Shaping a nanobody for an OmpR/PhoB-type domain from Blautia

The target, an OmpR/PhoB-type domain-containing protein from Blautia, has this sequence: MKDRRRCFGKMQMEEKQHLLIRKGREVRIGPYEFEVLFYMLEHIGAVVSREEINEALPSRKRDGGRNVDSHIKNLRRRLDMHDVILSVRSVGYRIDEEKFYRKVTGKDF

Our starting binder is this nanobody: EVQLQESGGGLVQAGGSLRLSCAASGSISSSDDYGWYRQAPGKQREVVAVILGTGFTLYVDSVKGRFTISRDNAKNTVYLQMNSLKPEDTAVYYCNVDRGPTDDDEEWGKGTLVTVSS

The predicted pose of the binder on its target:
Amino acid sequence: MKDRRRCFGKMQMEEKQHLLIRKGREVRIGPYEFEVLFYMLEHIGAVVSREEINEALPSRKRDGGRNVDSHIKNLRRRLDMHDVILSVRSVGYRIDEEKFYRKVTGKDF
Amino acid sequence: EVQLQESGGGLVQAGGSLRLSCAASGSISSSDDYGWYRQAPGKQREVVAVILGTGFTLYVDSVKGRFTISRDNAKNTVYLQMNSLKPEDTAVYYCNVDRGPTDDDEEWGKGTLVTVSS
């Protein structure tokens, strides 16, 4: 089975290794944060619920969405994406497509 | 390795239009990101527009609604359509390709001069 590789400007994700590279440097995030980010990028722009995100995680970590908020907090901090990974009150989270691409291109817009 | 050749620069009156072309050759992929940058005399080079391998486009605010970046994969060419040109758009315009997450994955063209007279 081939390893999935996704590139977004200066950001690269490699699924099997949970490898995240940004601007030529590896960025260490937890395996569950990687899975959350990967899922949300598959649905970029769309609002995804805590339940949907939780269902995308390995089954041993399905706990009703409680850990999803913690994973989002860690992603925002480690990737400097507080303005990109947005909360949608009473619904869930979304990655804003334009803000995401502006952040990962490595360009000063 | 990728080679980029810009063309289409020149002198144009304010309010006019110009289309820049960037022909790409070598080890190119439809998934590569392309951009247009410009450098005015005495200023730092700045991004103007980017088209990502996904087809998503980004523009600096000063050109939104006036400039359009596009690509023709059959011709391996990226375009910048510049409408409603202003004197402050005067600059050398550079094409760029970005093929990965490091600076070593970028290639630049030699530039083409655009002069907008008032």

Numbering runs sequentially along each chain, not by an antibody scheme. Every structure and outcome here is computed, not measured.

The site has two parts. The binder's CDR2 and nearby framework meet the target's helical Glu97, Glu98, Tyr101, Arg102 and Thr105, along with Phe109. CDR3 faces target loops carrying Lys10, Gly24 and Lys107.

1. We begin with L52K, L58M and D103W. In CDR2, Leu52 rests against target Tyr101 and Thr105, and Leu58 against Tyr101, Arg102 and Phe109; CDR3's Asp103 grazes target Lys10. With this mutant, binding is expected to decrease relative to the running best. No reliable pose emerges, perhaps because lysine puts charge on a hydrophobic patch.

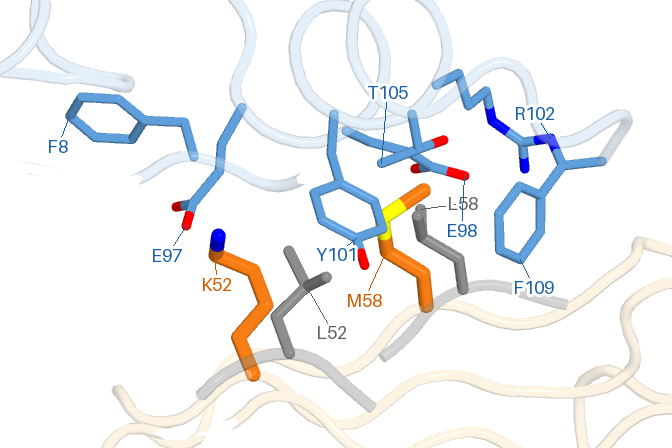
L58M and L52K near target Tyr101, Arg102 and Phe109, with old side chains gray, new ones orange and target residues blue. Here and below, any dashes link polar atoms that lie close in one sampled model; the text counts only contacts that most of the models share.

2. T102P and D103N alter CDR3, where Thr102 has a backbone hydrogen bond to target Lys10 and Asp103 skims it. Predicted affinity holds steady, and we keep the starting design. Neither new residue makes lasting contact, so those interactions seem dispensable here.

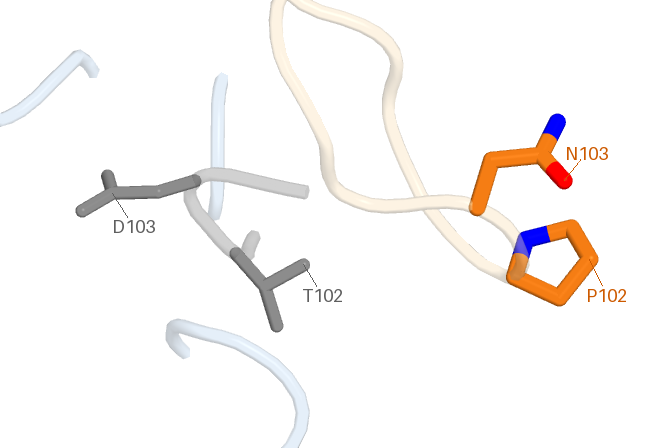
T102P and D103N, with the old binder laid onto the new pose and no target residue close enough to draw.

3. Next come L52R, P101G and T102V. Leu52 covers target Tyr101, Pro101 meets target Lys10 and bonds to Gly24's backbone, and Thr102 bonds to Lys10. The computed verdict on binding is strongly unfavorable. The pose is unresolved; charge at 52 or a floppier CDR3 could be responsible.

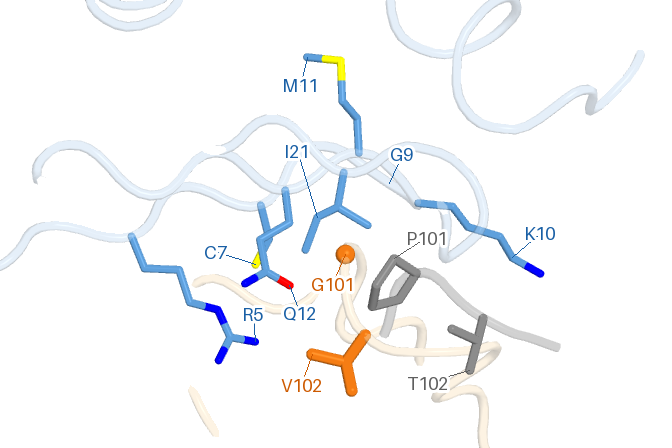
P101G and T102V near target Gly9, Lys10 and Gln12.

4. N96D, G100L and D103G change CDR3 residues that only brush target Lys107, Gly9 and Lys10. Binding is expected to decrease. No dependable pose appears, and such faint original contacts do not explain why.

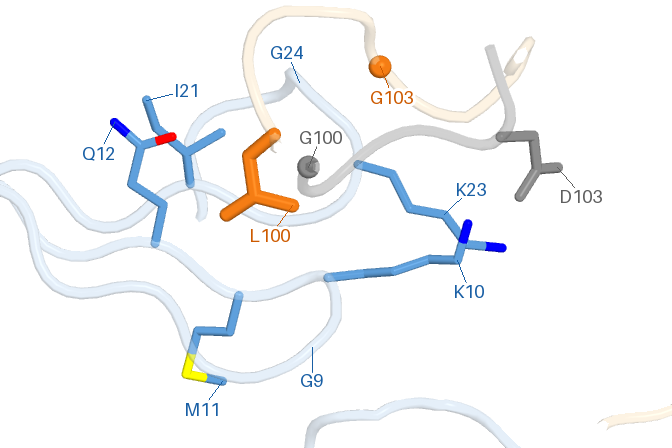
G100L and D103G near target Gly9, Lys10 and Gly24.

5. F56Y and P101V act on both parts of the site. Phe56 lies along target Glu97, Glu98 and Tyr101, while Pro101 meets target Lys10 and Gly24. Predicted affinity rises, giving a new running best. Tyr56 keeps the ring's contacts, and Val101 adds packing against Gly24 and a backbone bond to Lys23. Unlike proline, valine has a backbone NH to donate, which may help, though either mutation could contribute.

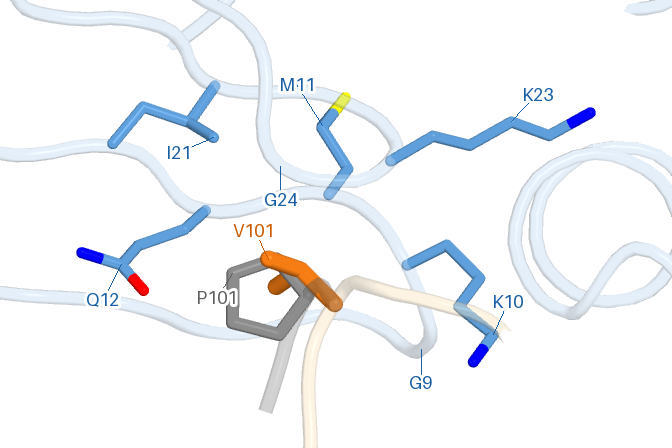
P101V near target Lys10, Lys23 and Gly24.

6. Now take D98Q and V101Q. CDR3's Asp98 forms salt bridges with target Lys10 and Lys107, and Val101 sits against target Lys10 and Gly24. The predicted effect on binding is unfavorable. Gln98 hardly reaches the lysines, Gln101 loses the Lys23 bond, and Thr102 releases Lys10. Lost charge pairing is a likely cause.

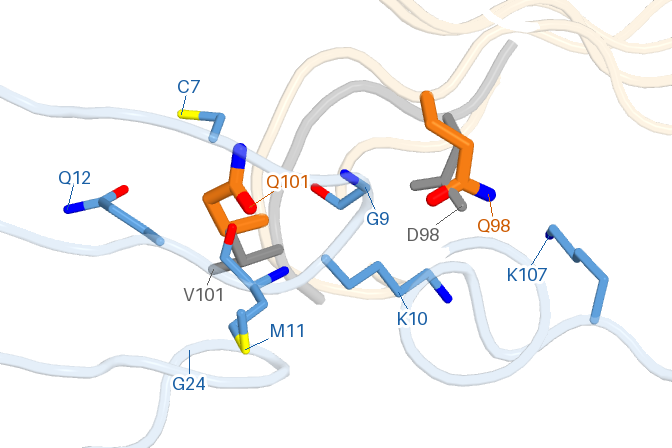
V101Q and D98Q near target Lys10, Gly24 and Lys107.

7. Y56M and Y59H change CDR2, where Tyr56 spans target Glu97, Glu98 and Tyr101, and Tyr59 has a backbone bond to target Arg102. Binding is expected to weaken. His59 keeps that bond, but Met56 loses Glu98, and contacts shift around Lys10 and Thr105. A flexible chain may fit less well than a flat ring.

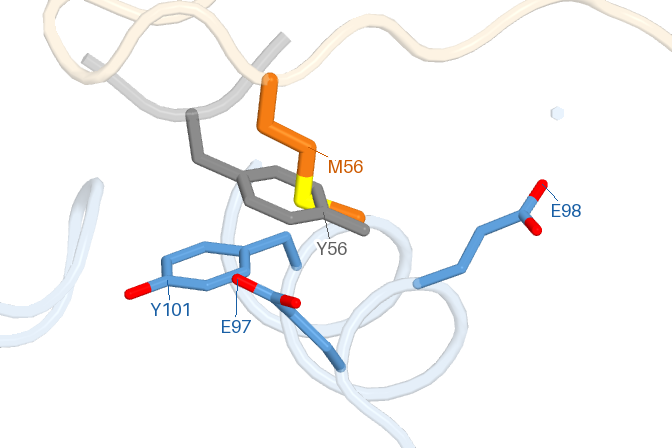
Y56M near target Glu97, Glu98 and Tyr101.

8. Consider D33I, T54N and T57K. CDR1's Asp33 grazes target Gly9; in CDR2, Thr54 skims target Cys7 and Tyr101, and Thr57 has no lasting contact. Modelled affinity rises, and all three carry forward. Ile33 nestles against Gly9, Asn54 hydrogen-bonds to Tyr101, and Lys57 stays free. These gains plausibly outweigh the lost backbone bonds to Lys23 and Lys10.

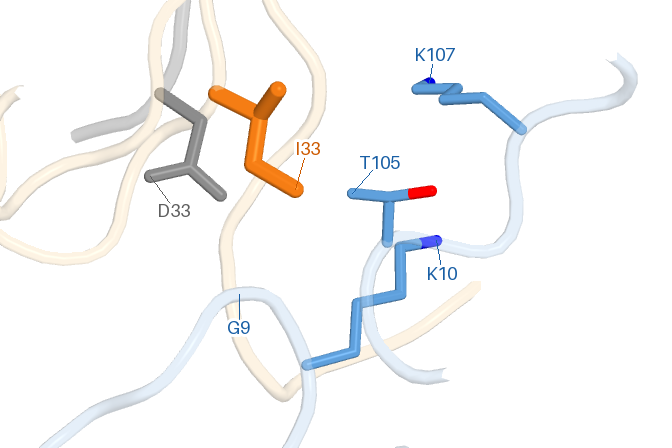
D33I near target Gly9, Lys10 and Thr105.

9. L52W, L58R and Y59R replace the leucines covering target Tyr101 and the tyrosine bonded to target Arg102. The computed verdict is strongly unfavorable, with no trustworthy pose. Tryptophan may crowd the helix, and the arginines may repel Arg102.

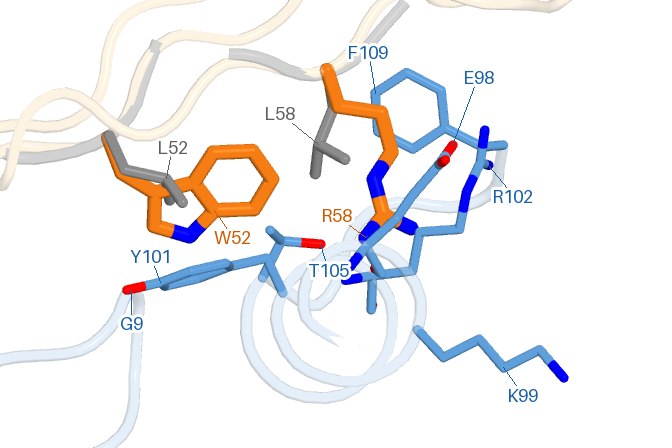
L58R and L52W, laid onto the earlier pose, near target Tyr101, Arg102 and Phe109.

10. Here we have S31K, Y56H and G100N. CDR1's Ser31 brushes target Cys7 and Gly9, Tyr56 lines the target helix, and Gly100 skims target Gly9 and Lys10. Binding is expected to decrease. His56 bonds to Glu97 but loses Glu98, and Asn100 bonds to Gly9's backbone. Lys31 reaches Cys7 but lands near target Arg5, where repulsion may offset the new bonds.

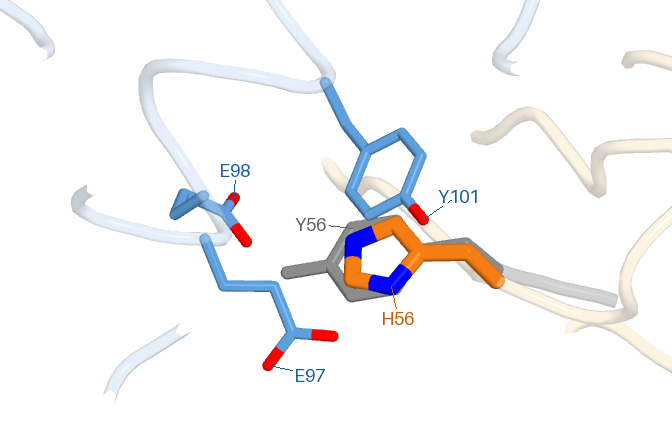
Y56H near target Glu97, Glu98 and Tyr101.

11. L52G, L58K and D98S replace both leucines over target Tyr101 and the aspartate paired with target Lys10 and Lys107. Predicted affinity falls sharply. No convincing pose remains, probably because both parts of the site lose support.

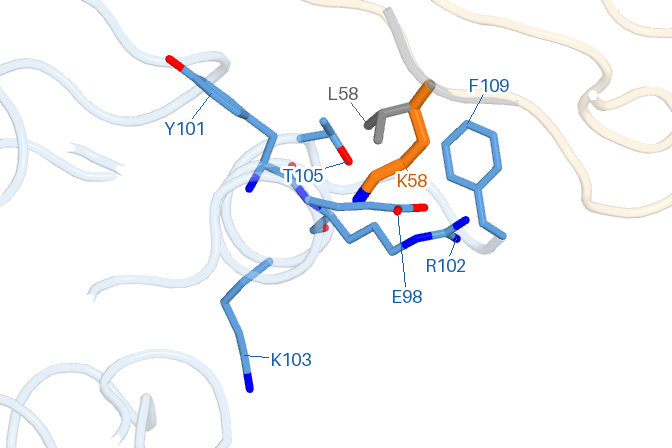
L58K, laid onto the earlier pose, near target Tyr101, Arg102 and Phe109.

12. With Y56T and D103N, we change the ring against target Glu97, Glu98 and Tyr101, and an aspartate now salt-bridged to target Lys10. The predicted effect is strongly unfavorable, and the pose is uncertain. D103N was tolerated earlier, which points toward the missing ring, although Asp103 had no salt bridge then.

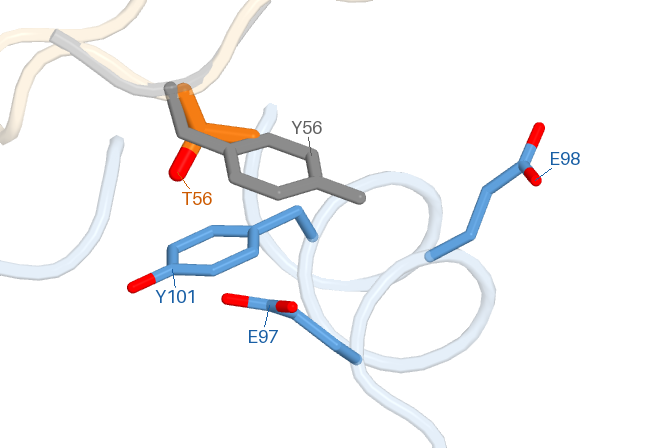
Y56T, laid onto the earlier pose, near target Glu97, Glu98 and Tyr101.

13. I33E, L52G and V101Q replace nonpolar side chains touching target Gly9, Tyr101 and Lys10, respectively. Binding is expected to decline. Glu33 hydrogen-bonds to target Thr105, but Gly52 loses contact, Gln101 keeps only its Gly24 backbone bond, and Tyr56 slips from Glu97 toward Gly9. The new bond apparently cannot replace the packing.

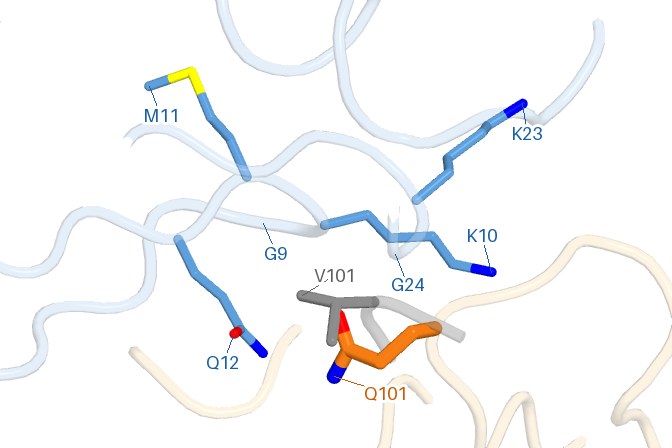
V101Q near target Lys10, Gln12 and Gly24.

14. In S31N and D98M, the old serine grazes target Cys7 and Gly9, and the aspartate pairs with target Lys10 and Lys107. Modelled affinity falls steeply. The pose shifts: Asn31 engages target Arg5 through Cys7, and Met98 leans on Thr105 and Lys107, while Asn54 loses Tyr101. Asp98's charge may be what holds the binder in register.

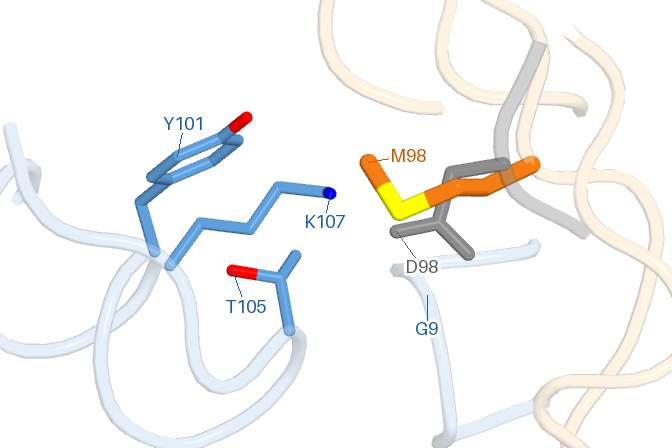
D98M, with the old binder laid onto the new pose, near target Thr105 and Lys107.

15. L52I and Y56R change neighbors that both touch target Tyr101, with Tyr56 also meeting Glu97 and Glu98. The computed verdict is strongly unfavorable. Yet Ile52 keeps leucine's partners, and Arg56, though losing Glu98, forms a salt bridge with Glu97. The contacts do not explain so large a drop.

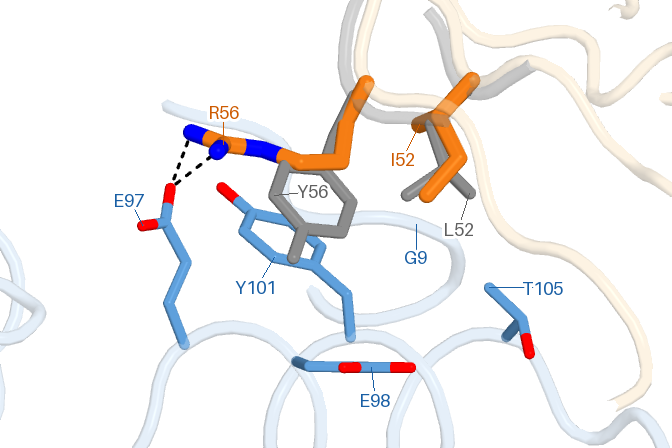
Y56R and L52I near target Glu97, Tyr101 and Thr105.

16. Take S31D, Y34L and D105N. Ser31 skims target Cys7 and Gly9; CDR1's Tyr34 and CDR3's Asp105 have no lasting contact. Binding is expected to increase, and this becomes the running best. Asp31 forms a salt bridge with target Arg5 and rests against Cys7, Thr102 regains Lys10, and Leu34 and Asn105 stay free. Charge pairing would fit the earlier Lys31 result, though no mutant isolates it.

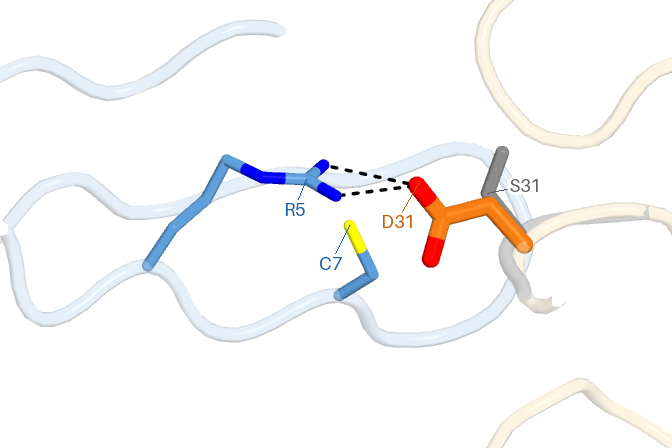
S31D near target Arg5 and Cys7.

17. Now come Y56D, T102R and D103E. Tyr56 lies against target Glu97 and Tyr101, Thr102 bonds to target Lys10, and Asp103 grazes Lys10 and Lys23. Predicted affinity falls sharply. Asp56 bonds to Tyr101 but gives up the packing, Arg102 of the binder merely brushes Gly24, and Glu103 is free. Framework Asp61 also loses target Arg102. A small acid probably suits this acidic stretch poorly.

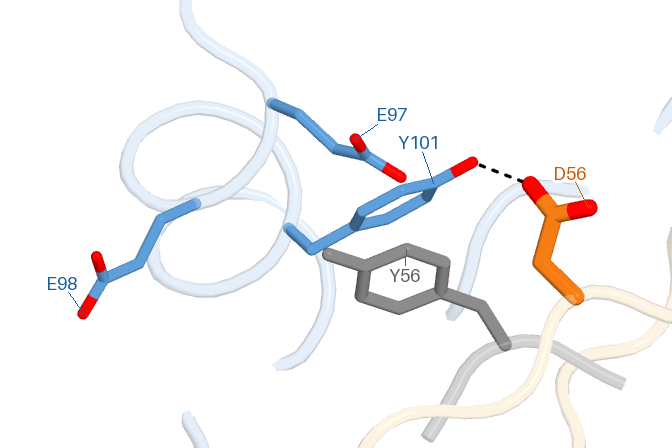
Y56D near target Glu97, Glu98 and Tyr101.

18. For I33L, Y56W and Y59N, Ile33 contacts target Gly9, Lys10 and Thr105, Tyr56 meets Glu97 and Tyr101, and Tyr59 skims Arg102 and Phe109. The predicted effect is strongly unfavorable, with no reliable pose. Shape may matter at 33 and 56, beyond simply being nonpolar or aromatic.

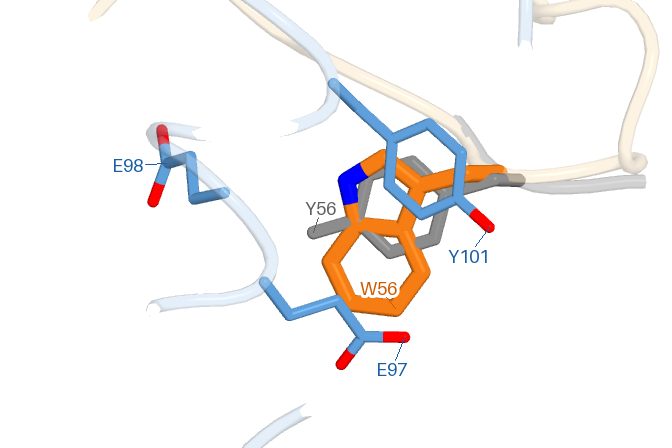
Y56W, laid onto the earlier pose, near target Glu97, Glu98 and Tyr101.

The best design overall is mutant 16, carrying S31D, D33I, Y34L, T54N, F56Y, T57K, P101V and D105N. It is predicted to bind far better than the start, with moderate confidence in its interface. Its sequence is: EVQLQESGGGLVQAGGSLRLSCAASGSISSDDILGWYRQAPGKQREVVAVILGNGYKLYVDSVKGRFTISRDNAKNTVYLQMNSLKPEDTAVYYCNVDRGVTDDNEEWGKGTLVTVSS

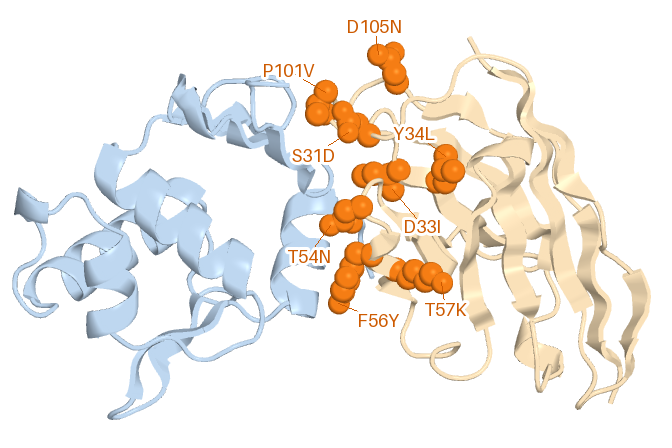
The final complex, with the target pale blue, the binder pale orange and side chains that differ from the start as orange spheres.

So what does this target want? Bearing in mind that mutations always came in groups, the predictions favor a nonpolar surface over target Tyr101 and Phe109, built from binder Leu52 and Leu58, framework Val47 and Val50 in CDR2. They favor a tyrosine-sized ring at 56, with Asn54 bonding to Tyr101 nearby. Branched nonpolar side chains, Ile33 and Val101, suit the target's loops.

Around that packing, they favor complementary charges: binder Asp98 between target Lys10 and Lys107, Glu106 at Lys107, Asp31 at Arg5, Asp61 at Arg102 and Lys64 at Glu98. They argue against replacing either leucine, swapping the ring at 56 for something smaller, bulkier or charged, neutralizing Asp98, and placing a positive charge near target Arg5.